# Substitutions in a nanobody against a Nitrospirota UPF0301 protein

The surface this nanobody covers on its target, the UPF0301 protein AMK74_04885 from Nitrospirota, consists mostly of loops. It offers a cluster of leucines, several arginines, and exposed proline and tyrosine rings.

Target sequence: MNNIDIGNLTNTFLIAVPGLRDPSFARSVVLICDHSKDGAFGLVINRLLLSSFIPLSSSFDIKECKIDIPVYYGGPVKPEQGYVLFASRHDYYPSIKIHDNLILTTAKEILTDISIGKGPEKFLFILGFSGWAPGQLERELMEDSWLIAPSDNRIIFDTPVNERWTATADLIGVDLKRVICRRGSV

Starting nanobody: EVQLVESGGGTVQPGGSLRLSCEVSGTDFTVLDMGWDRQAPGKQRELVATIYQDGYPEYADSVKGRFAISRDKDKNTVYLEMNNLKPEDTAVYYCDVPWYSWTTYKLKRSWGQGTQVTVSS

Computed backbone of the complex, before any changes:
């Protein structure tokens, strides 16, 4: 846990502390994809909506998708907006590079490519996002609602979804079962 | 839109046991976490137990070690096994379920109608 800049947490995990009861964020891990003076943008990476094939809505015109892909809940903002978070050192789509070998895209073509075996091998498909207004994330950190951990692609892509919350705490040496929550009465 | 149906309440003697269940039904939804609240006469509703999507259970201090929550995610059903019941456990117990709507793409939260648990001699 070194060199954390509270004013720029891009490419870090936020770990919901025990006793955070908000249904959007209880026991969640959020990957911060962008953080600046203008606010923060993140994606929950451990809340599943579907463990199988997506019935496509009008918001996602993917006519050739025949694969079973999990669908994740990224957060409450823009709930119809799809994101693909993937591991690649090459940026073949219009995208945001979060870090080396970690890319975020909204380009629908990536799902078509995945369905025919041409896409990235490691990816998450995510609906909605988590947003913080300017200064809001910094205030929530001062209120001890979140623990901070460095991101780790193995947790994002290789760790089973139900193990990600504890796995991120393990990165910073915290045993979440021993954290006493004094705010969990509601 | 979902419907929550609780069952399993009743009257028992102190030290007795009950098993509550709650089934979530409806269309175009995904259940996230599942849990139980209770409300005793003249008191505010309080959280009893939650089982999260990852299978981890969490309990109020007053029931820890006596109650066990579990879920069957294939049937969208949550259970509360209540052991060593005490008179202070007397309350209406409500199923408490956050769920995702595929029609609105929003997270919602619903409660059941409640089931009465009475612990008395």
């Amino acid at each position: 846990m070194n060199n954390i800049d509270i004013g720029n947490l891009t490419n870090t995990f936020l770990i919901a502390v025990p006793g955070l009861r908000d249904p959007s964020f209880a026991r969640s891990v959020v990957l911060i994809c962008d953080h600046s003076k203008d606010g923060a943008f993140g994606l929950v990476i451990n809340r599943l909506l579907l463990s199988s094939f997506i019935p496509l809505s009008s918001s996602f015109d993917i006519k050739e998708c025949k694969i079973d892909i999990p669908v994740y809940y990224g957060g409450p903002v823009k709930p119809e907006q799809g994101y693909v978070l993937f591991a690649s050192r090459h940026d073949y789509y219009p995208s945001i590079k979060i870090h080396d070998n970690l890319i975020l895209t909204t380009a629908k073509e990536i799902l078509t490519d995945i369905s025919i075996g041409k896409g990235p091998e490691k990816f998450l498909f995510i609906l909605g996002f988590s947003g913080w207004a300017p200064g809001q994330l910094e205030r929530e950190l001062m209120e001890d609602s979140w623990l901070i951990a460095p991101s780790d692609n193995r947790i994002i892509f290789d760790t089973p979804v139900n193990e990600r919350w504890t796995a991120t705490a393990d990165l910073i040496g915290v045993d979440l079962k021993r954290v006493i929550c004094r705010r969990g009465s509601v | 839109e979902v419907q929550l149906v609780e069952s399993g309440g009743g009257t028992v003697q102190p030290g007795g046991s009950l098993r509550l269940s709650c089934e979530v039904s409806g269309t175009d939804f995904t259940v996230l976490d599942m849990g139980w609240d209770r409300q005793a006469p003249g008191k505010q509703r309080e959280l009893v137990a939650t089982i999260y999507q990852d299978g981890y259970p969490e309990y109020a201090d007053s029931v820890k070690g006596r109650f066990a929550i579990s879920r069957d995610k294939d049937k969208n059903t949550v259970y509360l096994e209540m052991n060593n019941l005490k008179p202070e456990d007397t309350a209406v117990y409500y199923c408490d379920v956050p769920w995702y709507s595929w029609t609105t793409y929003k997270l919602k939260r619903s409660w059941g109608q409640g089931t009465q648990v009475t612990v008395s001699s």

All structures here are computer models, and every effect on binding is predicted from them rather than measured. Residues are numbered sequentially along each chain, not by an antibody scheme. Each mutant is compared with the parent sequence, the best design up to that point.

## Y56F

Problem: Is tighter or looser binding predicted after Y56F?

Solution: Neither, really, so Tyr56 stays. In the binder's CDR2, either ring rests against the target's Arg27, which suggests that the tyrosine hydroxyl adds little.

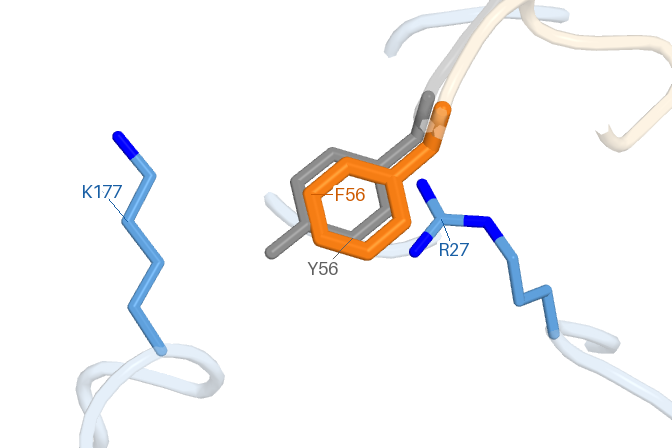
Y56F, with the old side chain in gray, the new one in orange, and the target's Arg27 and Lys177 in blue. The close-ups each come from a single predicted structure, whose polar contacts are dashed; the text follows the consensus of the predictions, so the two can differ.

## E58D+W102L

Problem: Suppose E58D+W102L is introduced. What is expected to happen to binding?

Solution: It is expected to weaken, and the pair is dropped. In CDR2, Asp58 keeps the glutamate's salt bridge to target Arg21. In CDR3, Trp102 covers target Leu49, Leu50 and Leu127, whereas leucine only grazes Leu50. Lost hydrophobic contact is the likelier cause, despite a new hydrogen bond from binder Tyr100 to the backbone of target Pro79, but neither substitution is tested alone.

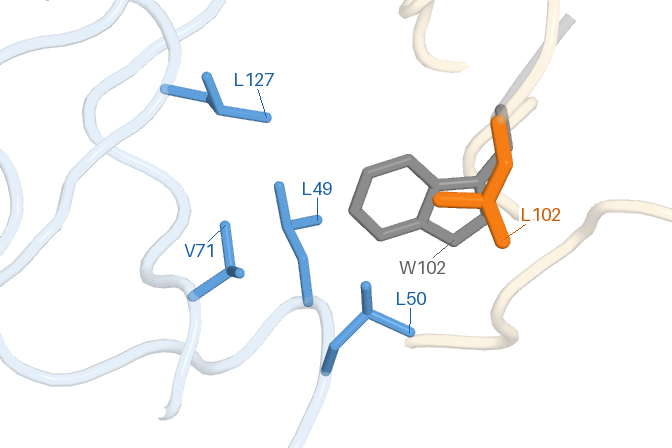
W102L beside target Leu49, Leu50, Val71 and Leu127.

## Y100P

Problem: True or false: Y100P strengthens predicted binding.

Solution: False; predicted binding gets far weaker. Tyr100, which is retained, lies in CDR3 against target Leu49 and Tyr73. The mutant cannot be placed reliably on the target, perhaps because proline removes the aromatic surface and constrains the loop.

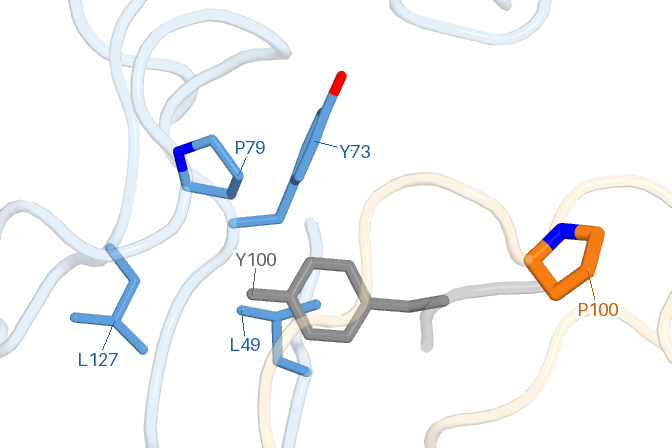
Y100P near target Leu49, Tyr73 and Pro79.

## Y100R

Problem: Might Y100R make this a weaker binder in the model?

Solution: Yes, a much weaker one by prediction, with no trustworthy pose, so Tyr100 again stays. A flexible, charged arginine is presumably a poor replacement for a ring against target Leu49 and Tyr73.

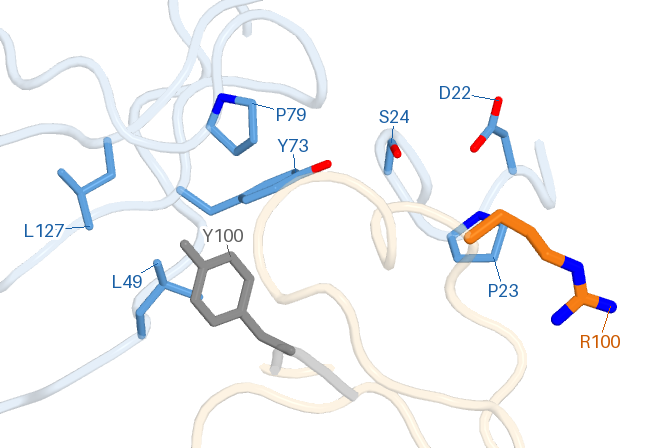
Y100R laid onto the parent's pose, near target Asp22, Leu49 and Tyr73.

## D54Y

Problem: Tighter or looser computed binding after D54Y?

Solution: Far looser, as computed, and the mutant is discarded. Asp54 in CDR2 forms a salt bridge with target Arg27 and touches Asn162 on a target helix. Tyrosine removes the charge and adds bulk; either could matter, but the modelled pose is too uncertain to tell.

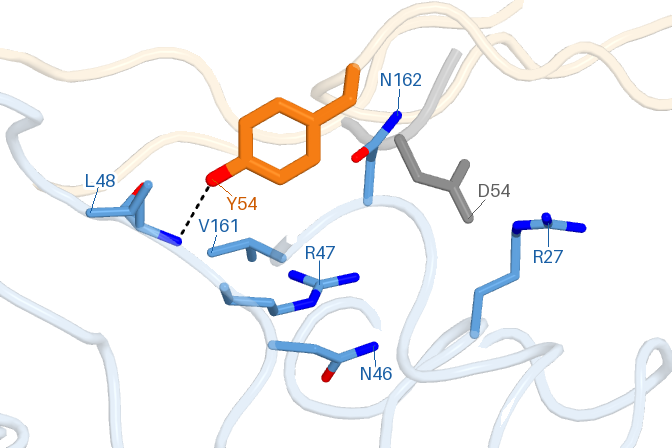
D54Y among target Arg27, Asn46 and Asn162.

## T30D

Problem: Suppose the binder carries T30D. How does its predicted binding respond?

Solution: The prediction is weaker binding, so Thr30 remains. This CDR1 threonine nestles against target Leu49 and hydrogen-bonds to its backbone. Aspartate makes no lasting contact, plausibly because a charge suits this greasy patch poorly. The binder shifts, picking up other contacts with target Leu48 and Leu50 but losing some made by its own Gln53, Asp54 and Tyr100.

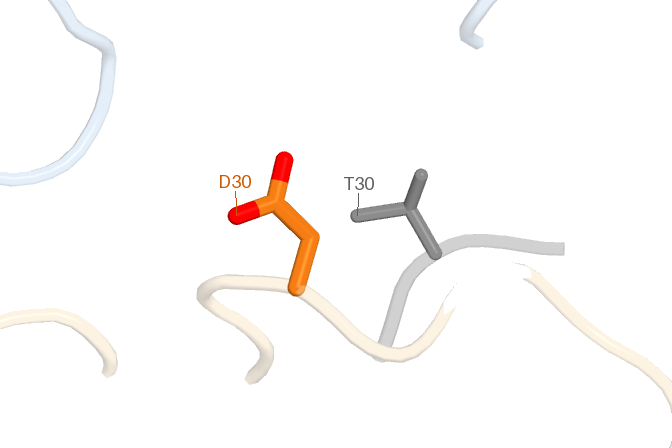
T30D, with the old binder laid onto the new pose and no target residue close enough to draw.

## Y56E+Y105E

Problem: True or false: Y56E+Y105E improves modelled binding.

Solution: False; modelled binding weakens, and the parent sequence stands. Binder residue 56 still leans on target Arg27. In CDR3, Tyr105 lies against target Pro79 and Glu80, while Glu105 loses the proline and brings a like charge near Glu80. Binder Tyr100 and Leu107 also let go of target Tyr73 and Pro23, respectively. Repulsion is a plausible cause.

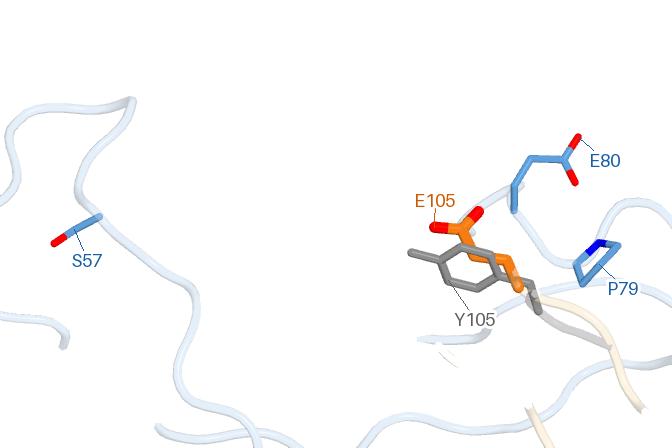
Y105E beside target Ser57, Pro79 and Glu80.

## D54L

Problem: Could you tell me whether D54L is predicted to weaken the binder?

Solution: Yes, the predicted loss is large, and Asp54 is kept. No dependable pose emerges. Leucine is branched like aspartate but cannot form a salt bridge with target Arg27, which points to a need for the carboxylate.

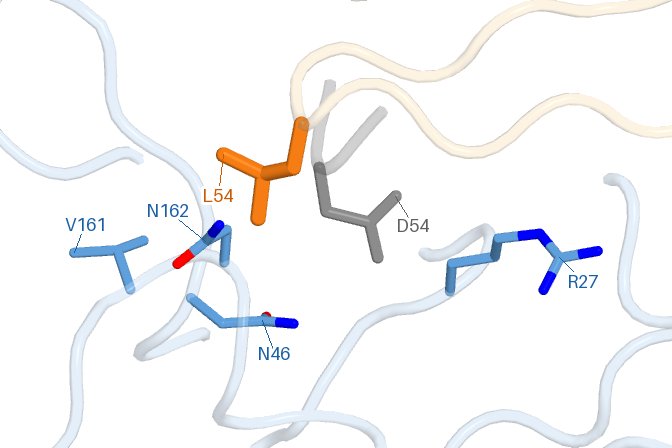
D54L near target Arg27, Val161 and Asn162.

## L107I

Problem: Is binding expected to be tighter or looser after L107I?

Solution: Tighter, by prediction, and this mutant becomes the parent sequence. Leu107 in CDR3 touches target Pro23 and Ser24; isoleucine keeps both and also reaches Tyr73. Moving the branch point appears to improve the nonpolar fit.

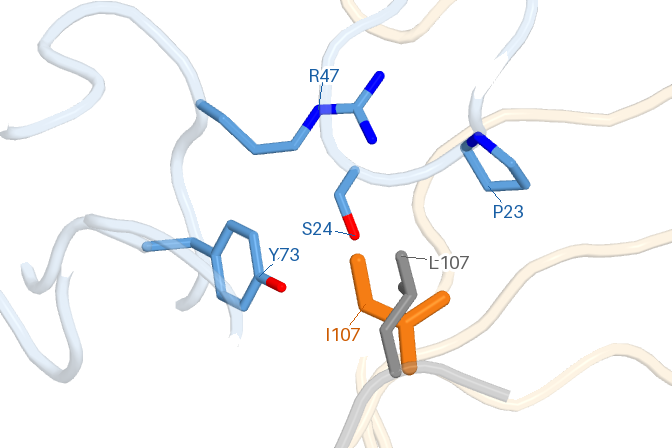
L107I with target Pro23, Ser24 and Tyr73.

## D54E

Problem: Suppose D54E is made next. What happens to computed binding?

Solution: Computed binding falls sharply, so the substitution is rejected. Binder Glu54 still touches target Asn162 but loses the salt bridge to Arg27. Charge alone seems insufficient: one extra methylene probably puts the carboxylate out of position.

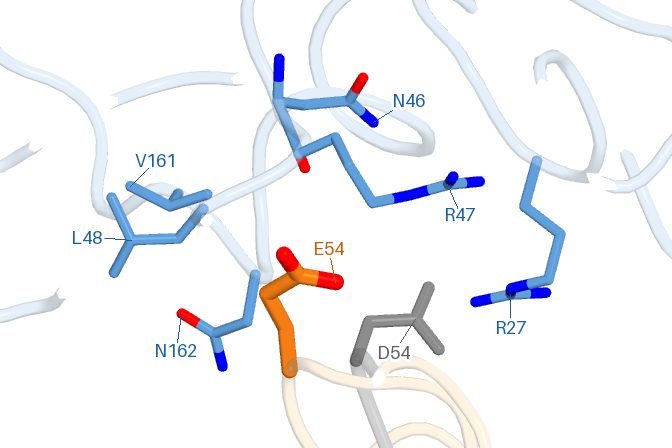
D54E among target Arg27, Asn46 and Asn162.

## Y56E

Problem: True or false: Y56E alone strengthens predicted binding.

Solution: False; predicted binding is essentially unchanged, and Tyr56 stays. Glutamate lies along target Arg27 as tyrosine does, without forming a salt bridge. This implicates Y105E in the earlier Y56E+Y105E result, although the parent sequence now differs.

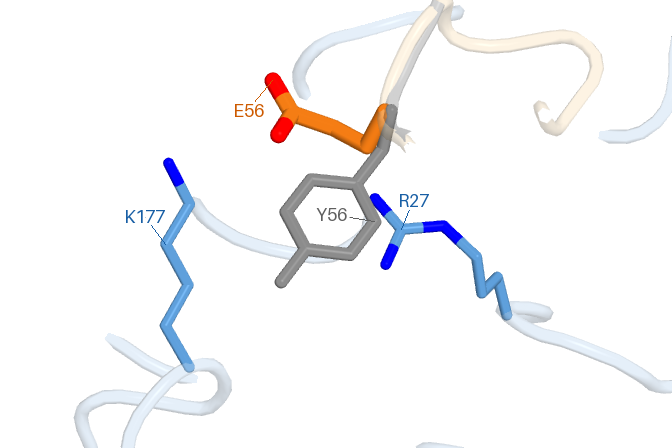
Y56E beside target Arg27 and Lys177.

## P98V+I107L

Problem: I wonder, does P98V+I107L give a weaker binder in the model?

Solution: Not weaker; it is predicted to be stronger, and becomes the parent sequence. Pro98 in CDR3 has no stable contact, whereas valine meets the nonpolar ring of target Pro23. The restored Leu107 touches target Ser24 and Tyr73 but gives up Pro23. Because this mutant differs from the starting nanobody only by P98V, the valine accounts for the gain over the start.

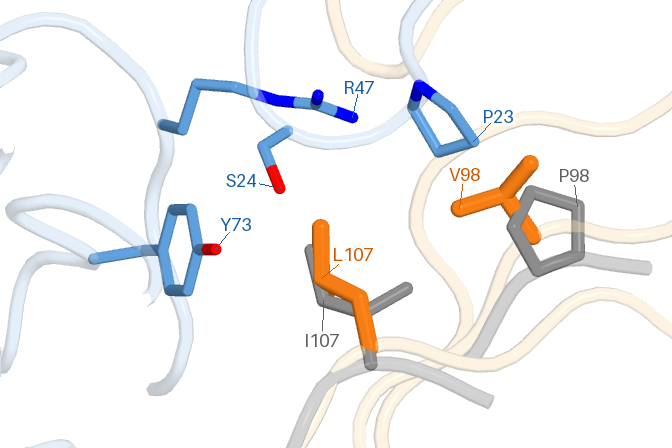
P98V+I107L with target Pro23, Ser24 and Tyr73.

## T30I+Y56L

Problem: Tighter or looser modelled binding after T30I+Y56L?

Solution: Looser in the model, so neither is kept. Binder Ile30 touches target Leu49 and Leu50 but lacks the hydroxyl that bonds to the Leu49 backbone. Tyr56 in this parent contacts target Arg27 and Lys177, while leucine only brushes Arg27, and binder Asp54 also packs less against that arginine. Either substitution could be responsible.

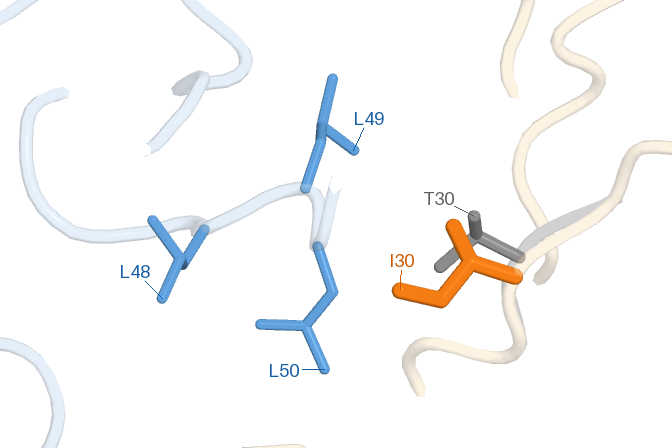
T30I beside target Leu48, Leu49 and Leu50.

## D33E+D54E

Problem: Suppose D33E+D54E is introduced. What is the prediction for binding?

Solution: It is predicted to weaken greatly, and both aspartates stay. In CDR1, Glu33 preserves the salt bridge to target Arg47. Glu54 again loses target Arg27, as does binder Tyr56. D54E alone does comparable harm, so the effect of D33E remains unclear.

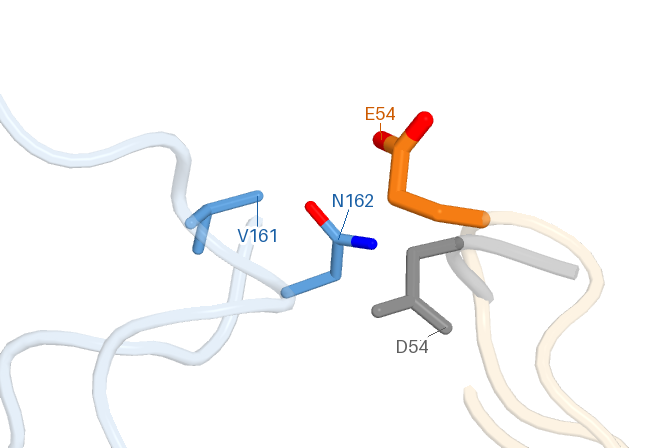
D54E near target Val161 and Asn162, with the old binder laid onto the new pose.

## Y52R

Problem: True or false: Y52R strengthens computed binding.

Solution: False; computed binding is far weaker, and Tyr52 remains. Its ring in CDR2 rests against target Arg27. The mutant has no reliable pose, but an arginine here would plausibly repel Arg27 as well as forfeit the ring's packing.

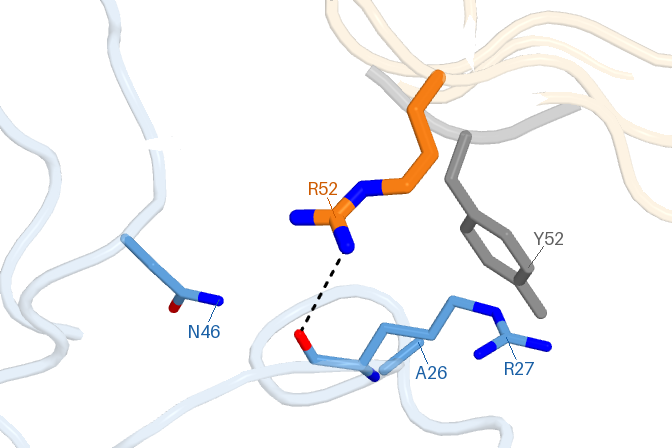
Y52R near target Ala26, Arg27 and Asn46.

## V98H+Y105M

Problem: Would you expect V98H+Y105M to weaken the binder?

Solution: Yes, it is predicted to be much weaker, and the pair is set aside. The contacts do not explain why: His98 still touches target Pro23, Met105 still touches target Pro79 and Glu80, and binder Trp102 even gains target Val71. Neither substitution can be singled out.

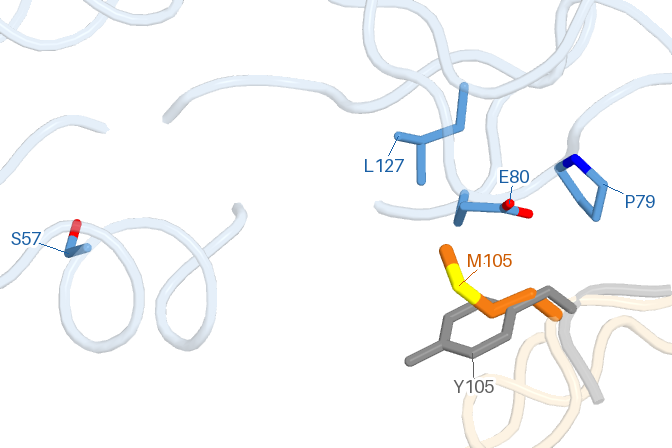
Y105M beside target Pro79, Glu80 and Leu127.

## E58Q+T103S

Problem: Is tighter or looser binding predicted after E58Q+T103S?

Solution: Tighter is the prediction, and both join the parent sequence. By now, binder Glu58 only skims target Pro18 and Gly19. Glutamine's amide can donate a hydrogen bond, and it forms one with the Pro18 backbone. Residue 103 in CDR3 makes no persistent contact either way. The new bond is the likelier explanation, though the substitutions are not tested separately.

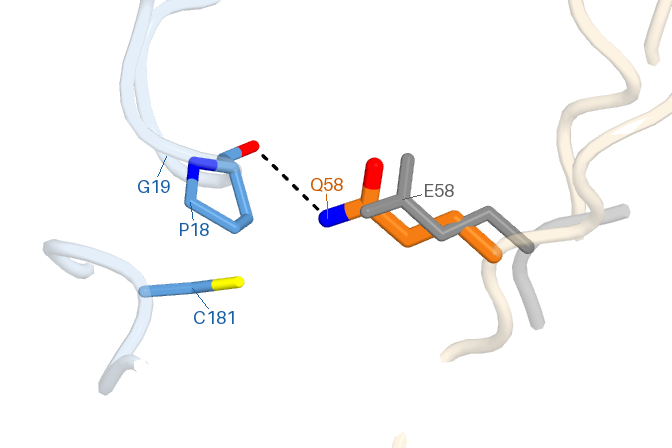
E58Q with target Pro18, Gly19 and Cys181.

## Q53V

Problem: Suppose the binder takes on Q53V. What becomes of its modelled binding?

Solution: Modelled binding drops steeply, so Gln53 stays. This CDR2 glutamine lies against target Leu48 and hydrogen-bonds to its backbone; the shorter, nonpolar valine does neither. Binder Gln58 also loses its bond to target Pro18, and a new one from binder Tyr105 to target Ser59 apparently cannot compensate.

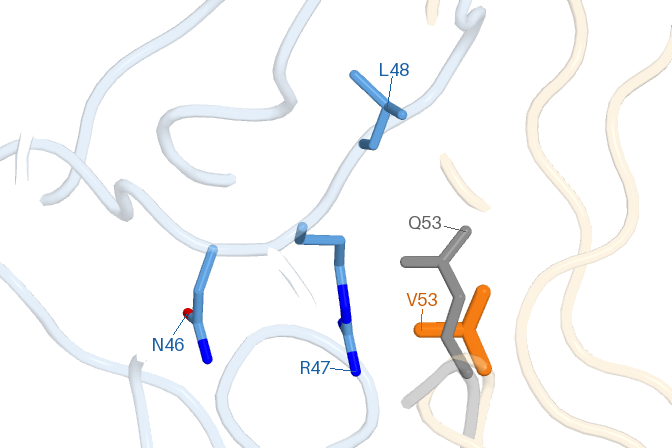
Q53V near target Asn46, Arg47 and Leu48.

## E58Q+P98V+T103S

The best design overall carries E58Q+P98V+T103S. It is predicted to bind far better than the starting nanobody, and its interface is modelled with confidence.

Final sequence: EVQLVESGGGTVQPGGSLRLSCEVSGTDFTVLDMGWDRQAPGKQRELVATIYQDGYPQYADSVKGRFAISRDKDKNTVYLEMNNLKPEDTAVYYCDVVWYSWSTYKLKRSWGQGTQVTVSS

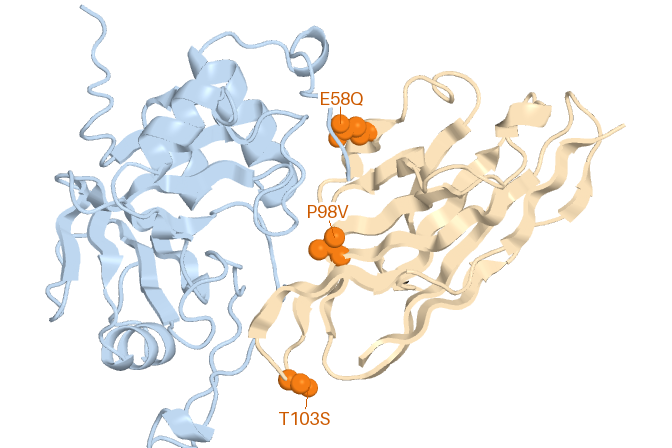
The final complex, with the target in pale blue, the binder in pale orange, and side chains that differ from the start as orange spheres.

## What this target wants from a binder

Around the target's Arg27, the predictions favor aspartate at binder position 54 and a tyrosine ring at 52. Position 56 is more forgiving, accepting phenylalanine or glutamate. Binder Asp33 pairs with target Arg47, though its importance is not tested alone.

Along the target's Leu48 to Leu50, they favor backbone hydrogen bonds from binder Thr30 and Gln53, together with broad aromatic cover from Tyr100 and Trp102. Near target Pro23 and Tyr73, they favor compact nonpolar side chains: valine at 98 with leucine at 107, or isoleucine at 107 when 98 is proline. The best model also keeps binder Tyr105 against target Pro79 and Glu80, and has a neutral hydrogen-bond donor at 58, introduced alongside Ser103.

The predictions argue against placing like charges beside target Arg27 or Glu80, lengthening or neutralizing binder Asp54, giving up the CDR3 aromatic rings, and trading the hydrogen bonds at 30 and 53 for purely hydrophobic side chains.